The target, a PepSY domain-containing protein from Candidatus Lokiarchaeota, poses a problem of mixed chemistry. Its helices display hydrophobic side chains next to lysines and an arginine, while its strands and loops set another hydrophobic patch among glutamates. A binder has to cover greasy surface without stranding the neighbouring charges away from water.

Target sequence: MNESLNSLFSRWNELNAQIAQDLGSFDFESIKKIRKEQKQIENSIYDEVLLKAPQDIKQILPEECGEMEMGYEMSKNKFYFVMEAPDQDEEGPMILDAITIDSSGNVELIKDFEPPE

Starting minibinder, 91 residues: SRLERKREEFRRLIESADDITIIFADDDDDDGDYFLVLRIRGGGSVVTAEVRASKRGLVHVFLRIRDANGKEELRNFFFRKSELLRLLRSR

Co-folded model of the target and the binder:
């Protein structure tokens, strides 16, 4: 691994701000390029999740991060991948699970995840 | 729950809007990712919502709201894709 998780989290979040700026100027070609870079960062972070997750978590991980939604929680310095909890009634309340990774590479599964603000 | 309260908050924003326009959509993405941007007008204000969807149909809405003092607030909402489509079509 040539780039720290802190750097990846920082860059991922910075690209969100660049997308917002490009939306204001209607620069849609730039937005497409930024999303490509952002997806590469998401894949790099997920590679670390797959490498460092405890075995019981590895067994339930989707093969690709694109099956989940993503975010960064700055106050805890954690990146998260969110998915619907299994075996849900489609018409019932939504229950989310999250896989988190911190800057030290600690991977956790959080059941019934409450997303940050 | 907090999640359900946030979902209801976004639903009310959509239901009370005067106009909702898709100002960007990336539907040429070979990866199956979904990304679009909505402009929501209502009550003399304009907000933008970035909508991302996973391959399994979980939708993440990222909303930037600017108040009268210029302070920006960021809010995150989650929906099943079918729920969001029904909400938008009900307009």
């Amino acid at each position: 691994m040539n780039e720290s998780l802190n750097s990846l989290f920082s860059r991922w979040n910075e690209l969100n701000a660049q997308i917002a700026q490009d939306l204001g100027s209607f620069d849609f070609e730039s937005i497409k390029k930024i999303r490509k870079e952002q997806k590469q960062i998401e894949n790099s972070i997920y590679d670390e999740v797959l490498l460092k997750a405890p075995q019981d978590i590895k067994q339930i991980l989707p093969e690709e991060c694109g099956e989940m939604e993503m975010g960064y929680e700055m106050s805890k310095n954690k990146f998260y991948f969110v998915m619907e909890a299994p075996d849900q009634d489609e018409e019932g309340p939504m229950i989310l699970d999250a896989i988190t990774i911190d800057s030290s590479g600690n991977v956790e599964l959080i059941k019934d995840f409450e997303p940050p603000e | 729950s907090r999640l359900e309260r946030k979902r209801e908050e976004f639903r009310r924003l959509i239901e009370s809007a005067d106009d909702i326009t898709i100002i960007f959509a990336d539907d040429d993405d070979d990866d199956g990712d979904y990304f679009l941007v909505l402009r929501i007008r209502g009550g003399g204000s304009v907000v933008t919502a970035e909508v991302r969807a996973s391959k399994r149909g979980l939708v993440h809405v990222f909303l930037r709201i600017r108040d009268a003092n210029g302070k920006e607030e960021l809010r995150n909402f989650f929906f099943r894709k079918s729920e969001l489509l029904r909400l938008l079509r009900s307009r």

All structures and binding changes here are computed from modelled interfaces, and none is measured. Residues belong to the binder unless marked as the target's.

## Mutant 1: Arg52Asp/Asn76Thr

Within the binder, Arg52Asp/Asn76Thr sharply decreases predicted affinity. Arg52 originally hydrogen-bonds to target Asn16 and lies against target Arg35 despite their like charges, while Asn76 only grazes the target's tail. The mutant cannot be placed reliably, and this pair alone cannot show which swap is responsible. The starting design stays.

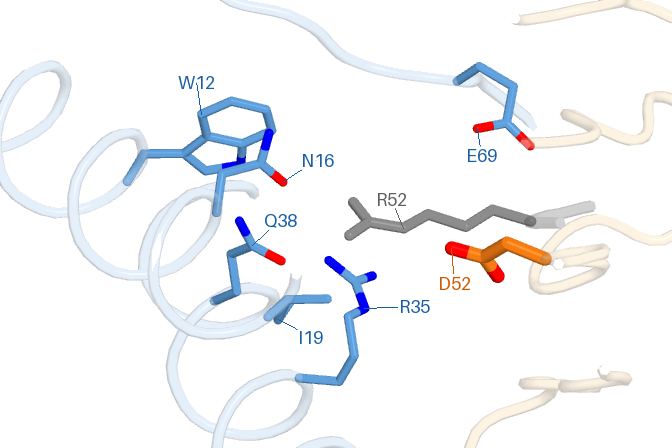
Arg52Asp near target Asn16, Arg35 and Glu69, with the old side chain gray, the new one orange and target residues blue. Only one of the repeated predictions is pictured each time, with dashes for its possible hydrogen bonds; the text goes by what most predictions agree on, which may be fewer bonds.

## Mutant 2: Phe24Asp

The Phe24Asp mutant's engagement with the target is predicted to fade severely. Phe24, on the first strand, rests against target Phe28, Ile31 and Lys32. Aspartate yields no dependable bound structure, probably because a small, charged group is a poor partner for this largely nonpolar surface. Phenylalanine stays.

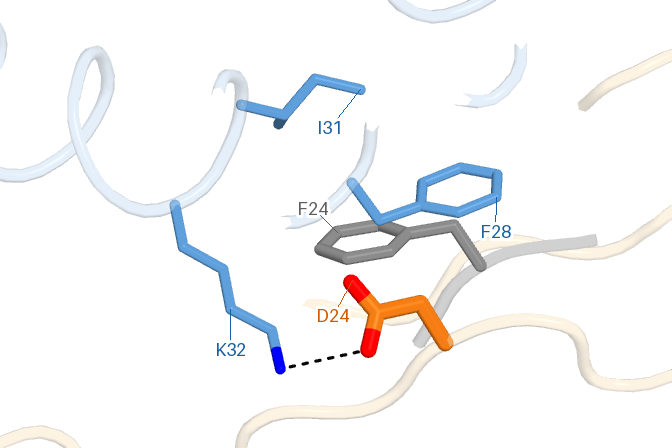
Phe24Asp beside target Phe28, Ile31 and Lys32.

## Mutant 3: Glu4Arg/Arg75Gly

With Glu4Arg/Arg75Gly in place, the modelled binder falls far short of the starting design. Glu4, in the first helix, hydrogen-bonds to the backbone of target Met94, whereas Arg75 has no lasting contact. The mutant's placement is uncertain. Arginine might disrupt the helix's contact, or flexible glycine might loosen the fifth strand. Both swaps are dropped.

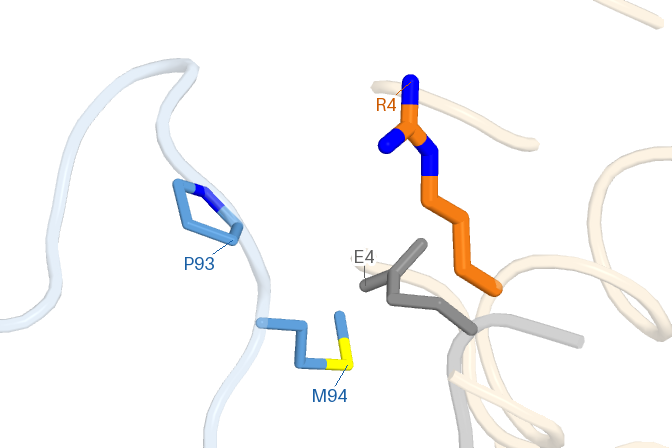
Glu4Arg near target Pro93 and Met94.

## Mutant 4: Arg64Lys

When Arg64Lys is introduced, the predicted complex is weaker. Arg64, on the fourth strand, leans on target Ala20. Lysine hydrogen-bonds to that residue's backbone and touches target Gly24. These reasonable-looking contacts do not explain the loss, and the swap is discarded.

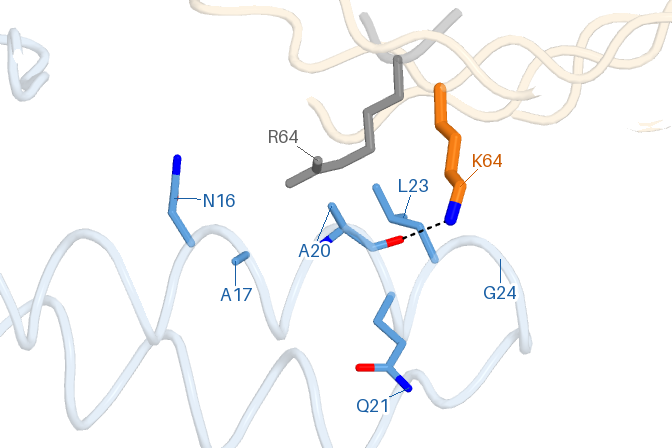
Arg64Lys near target Ala20, Leu23 and Gly24.

## Mutant 5: Arg39Leu

The binder is changed by Arg39Leu, and computed binding improves. Neither side chain at this second-strand position touches the target steadily, although Arg7 gains contact with target Met94. The benefit may be indirect, perhaps from removing a charge near hydrophobic surface. This becomes the best design so far.

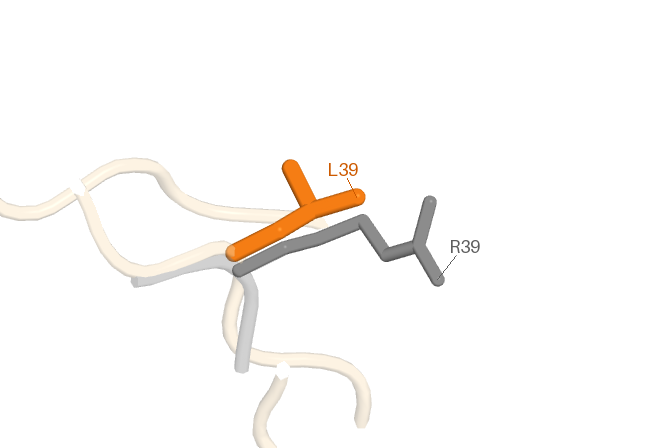
Arg39Leu, with no target residue close enough to be drawn.

## Mutant 6: Ser54His

Relative to the best design so far, Ser54His weakens the predicted association. Ser54 sits in a loop against target Glu67, Met68 and Glu69, with a backbone hydrogen bond to the last. Histidine keeps that bond and adds others, but neighbouring Lys55 loses its hold on target Gly66. The bulky ring may fit this loop poorly, and serine stays.

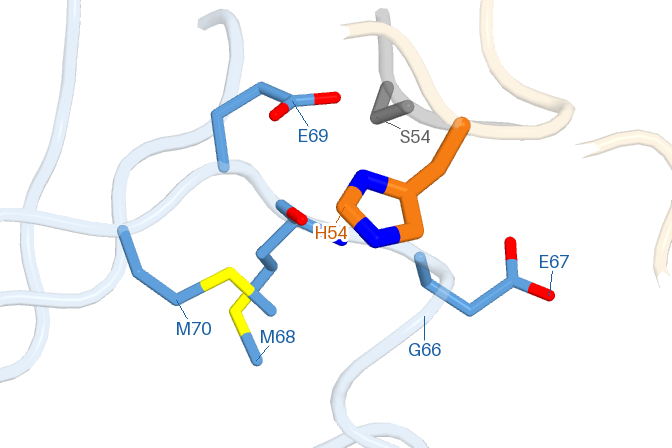
Ser54His beside target Gly66, Met68 and Glu69.

## Mutant 7: Asp33Thr/Arg56Lys

The Asp33Thr/Arg56Lys change increases the binder's predicted affinity. At loop position 33, a salt bridge with target Lys39 becomes a hydrogen bond, and threonine also reaches target Gly66. Lys56 preserves arginine's salt bridge with target Glu67. Threonine's added contact may help, but neither swap is tested alone. Both are carried forward.

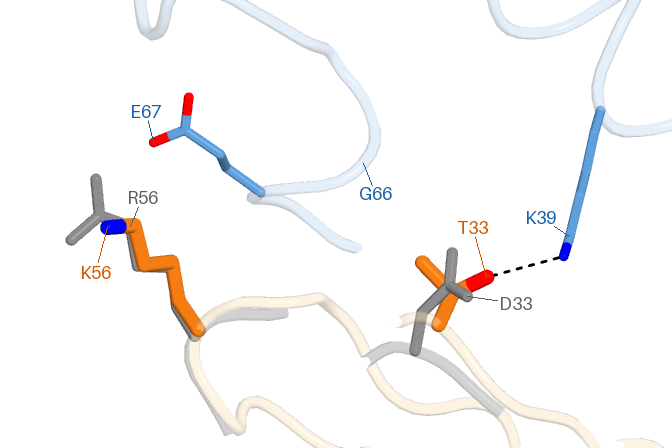
Asp33Thr/Arg56Lys with target Lys39, Gly66 and Glu67.

## Mutant 8: His60Lys

The His60Lys mutant's engagement with the target is expected to intensify. On the fourth strand, both residues lie against target Glu69 and hydrogen-bond to the backbone of target Met70. Lysine's positive charge plausibly suits this acidic neighbourhood, although it forms no salt bridge. Elsewhere, Ile23 gains contact with target Phe26 and Phe28. The swap is kept.

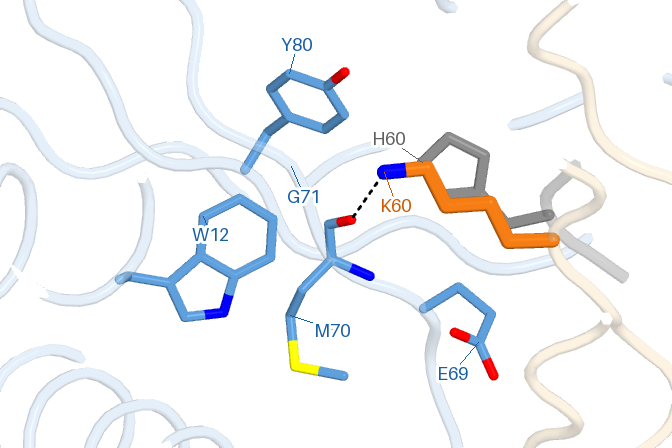
His60Lys near target Glu69, Met70 and Tyr80.

## Mutant 9: Glu50Met/Arg64His

With Glu50Met/Arg64His in place, the binder is predicted to outperform the best design so far. Glu50, on the third strand, touches only target Leu23, while methionine also reaches target Ile31 and Arg35. His64 trades arginine's hydrogen bond to the backbone of target Ala20 for contact with target Leu23 and Gly24. Fuller coverage of these helices may explain the gain, though credit cannot be divided. Both swaps are kept.

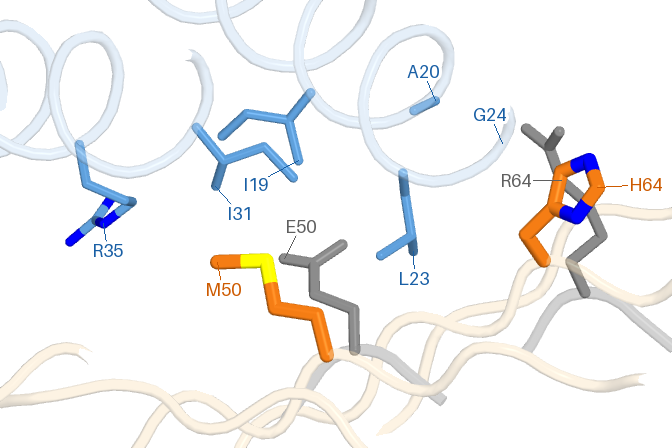
Glu50Met/Arg64His among target Ala20, Leu23, Gly24, Ile31 and Arg35.

## Mutant 10: Ser54Asn/Ser82Asn

When Ser54Asn/Ser82Asn is introduced, the modelled complex is about as tight as before. Asn54 hydrogen-bonds to target Glu69 and the backbones of target Gly66 and Met68, but Lys55 loses its bonds to target Glu64 and Gly66. In the second helix, position 82 gives up a glancing contact with target Glu90. Gains and losses may cancel, and neither swap is kept.

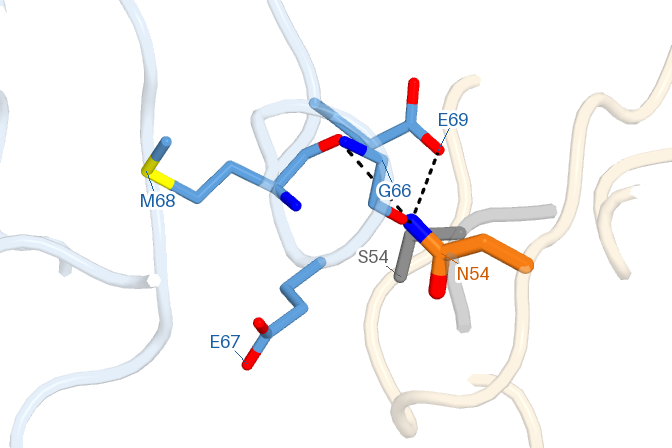
Ser54Asn beside target Gly66, Glu67, Met68 and Glu69.

## Mutant 11: Glu4Val/Phe24Ala

The binder receives Glu4Val/Phe24Ala, and predicted binding suffers. Val4 loses glutamate's contacts with target Pro93 and Met94, and the first helix also loses backbone hydrogen bonds to target Glu114. Ala24 still touches target Phe28 but no longer reaches target Glu29. Either the missing polar group or the missing ring could be costly. Both swaps are dropped.

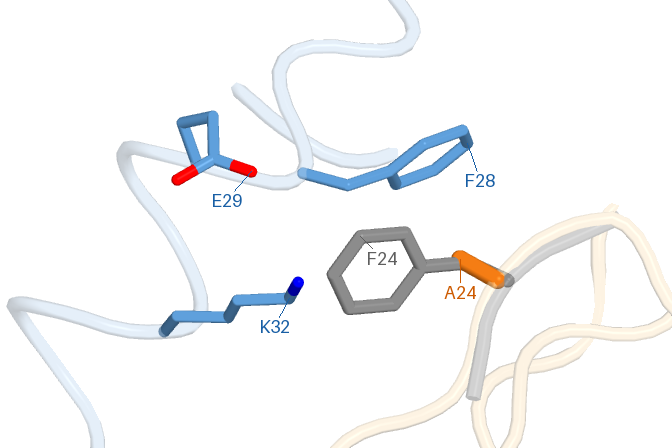
Phe24Ala near target Phe28, Glu29 and Lys32.

## Mutant 12: Asn76Thr

Compared with the best design so far, Asn76Thr leaves the computed association essentially unchanged. Neither residue at this fifth-strand position holds a steady target contact, and asparagine stays. This points to Arg52Asp as the likelier cause of the first mutant's large loss, although the surrounding design has since changed.

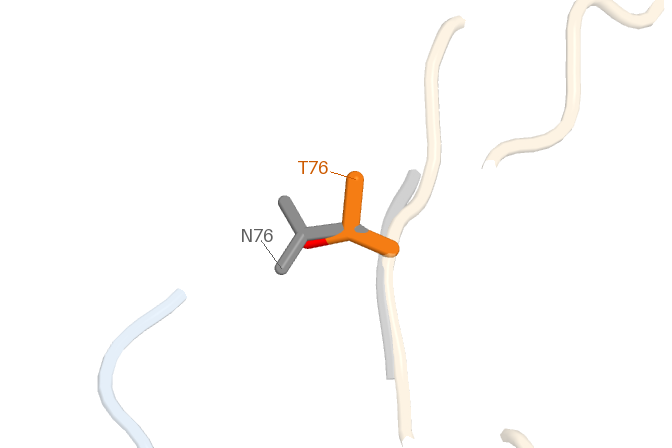
Asn76Thr, with no target residue near enough to appear.

## Mutant 13: Thr33Asp/Met50Glu

Within the binder, Thr33Asp/Met50Glu decreases predicted affinity. Both swaps restore starting residues. Asp33 touches target Lys39 without threonine's hydrogen bond, and Glu50 keeps target Leu23 but loses target Ile31 and Arg35. Arg52 also loses its bonds to target Glu69 and Met70. The result supports threonine and methionine as a pair, and both stay.

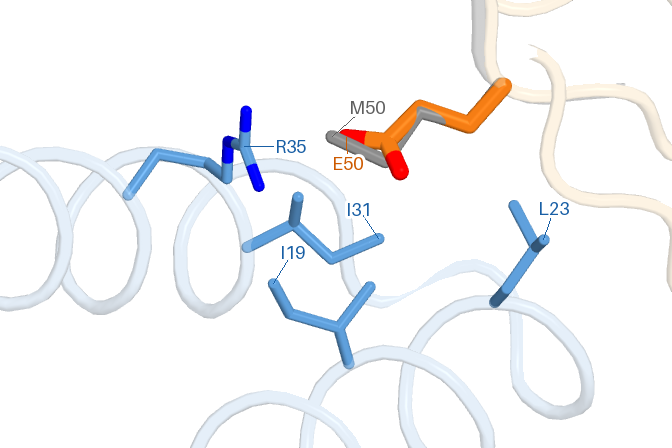
Met50Glu among target Ile19, Leu23, Ile31 and Arg35.

## Mutant 14: Arg52Glu/Arg80Ser

The Arg52Glu/Arg80Ser mutant's predicted engagement falls steeply. Glu52 forms salt bridges with target Arg35 and Lys39, but gives up arginine's bonds to target Glu69 and Met70. Arg80, on the fifth strand, pairs with target Glu84 and hydrogen-bonds to target Gln88 and the backbones of target Glu90, Gly92 and Pro93. The short serine loses this network. The new salt bridges apparently cannot repay the combined losses, so both arginines stay.

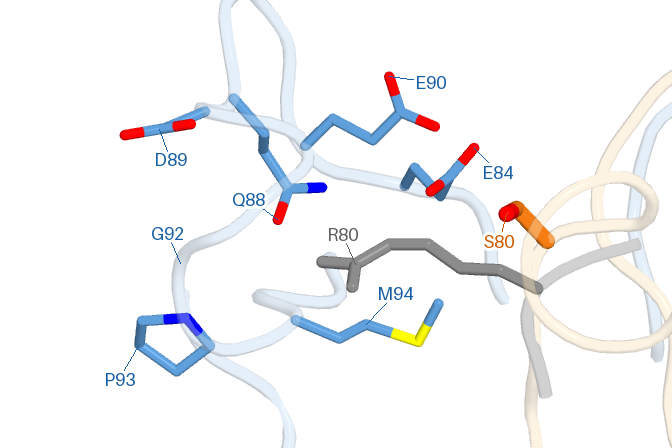
Arg80Ser near target Glu84, Gln88, Glu90 and Met94.

## Mutant 15: Glu4Gln

With Glu4Gln in place, the binder roughly matches the best design so far in predicted binding. Glutamine keeps both the contact with target Pro93 and the hydrogen bond to the backbone of target Met94. Hydrogen bonding therefore seems to matter more here than negative charge. The swap is not carried forward.

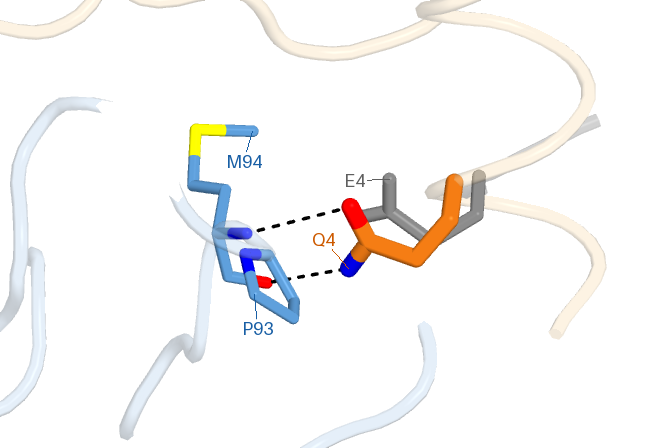
Glu4Gln beside target Pro93 and Met94.

## Mutant 16: Ala53Glu/Ser54Ala

When Ala53Glu/Ser54Ala is introduced, the predicted complex is much weaker. Local contacts explain little: position 53 still only brushes target Glu69, and Ala54 keeps serine's contacts with target Met68 and Glu69. Farther away, Asp31 and Thr33 lose their bonds to target Lys39. Repulsion from the new acid or loss of the serine hydroxyl might shift the binder. Neither swap is kept.

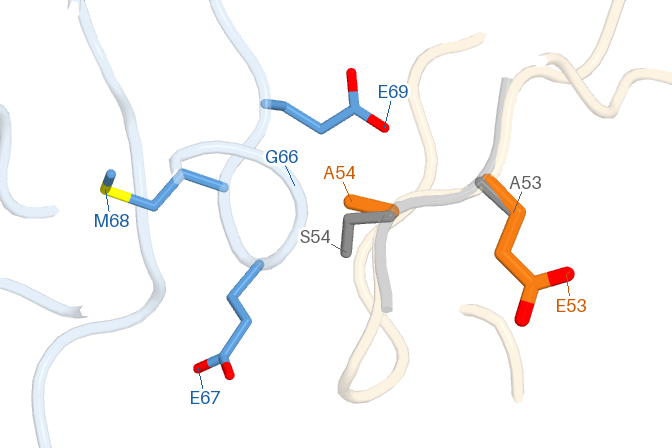
Ala53Glu/Ser54Ala beside target Gly66, Glu67, Met68 and Glu69.

## The resulting design

The best design overall is mutant 9, which carries Asp33Thr/Arg39Leu/Glu50Met/Arg56Lys/His60Lys/Arg64His. It is predicted to bind far better than the starting design, and its interface is modelled with confidence.

Final sequence: SRLERKREEFRRLIESADDITIIFADDDDDDGTYFLVLLIRGGGSVVTAMVRASKKGLVKVFLHIRDANGKEELRNFFFRKSELLRLLRSR

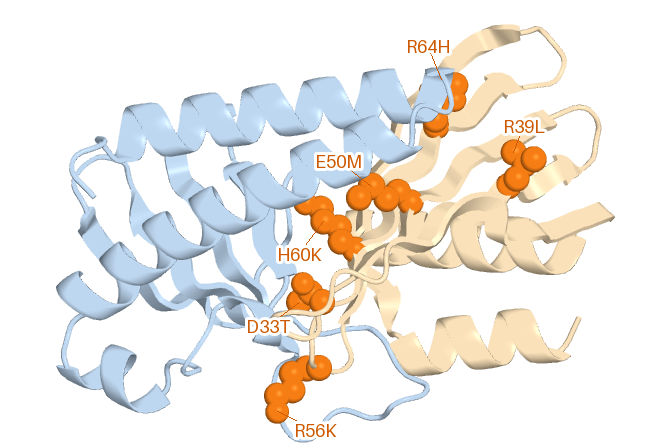
The whole final complex, with the target pale blue, the binder pale orange and side chains that differ from the start as orange spheres.

## What this target wants

Against the target's helices, the predictions favor hydrophobic coverage: an aromatic ring at binder position 24, methionine at 50 together with histidine at 64, and leucine at 39, which touches target Phe26 in the final model. A second nonpolar group, Leu3, Leu58 and Phe78, covers target Val82, Met94 and Leu96, though no swap tests it.

Toward the target's acidic strands and loops, the predictions favor long, positive side chains: arginine at 52 and 80, and lysine at 56 and 60. They also favor a compact polar residue at 54, threonine at 33, and a hydrogen-bonding glutamate or glutamine at 4.

They disfavor aspartate at 24, histidine at 54 and lysine at 64. Acids at 33, 50, 52 or 53, a short side chain at 80, and arginine or valine at 4 also look risky, although that evidence comes from paired swaps. A new hydrogen bond or salt bridge should always be weighed against the contacts it displaces.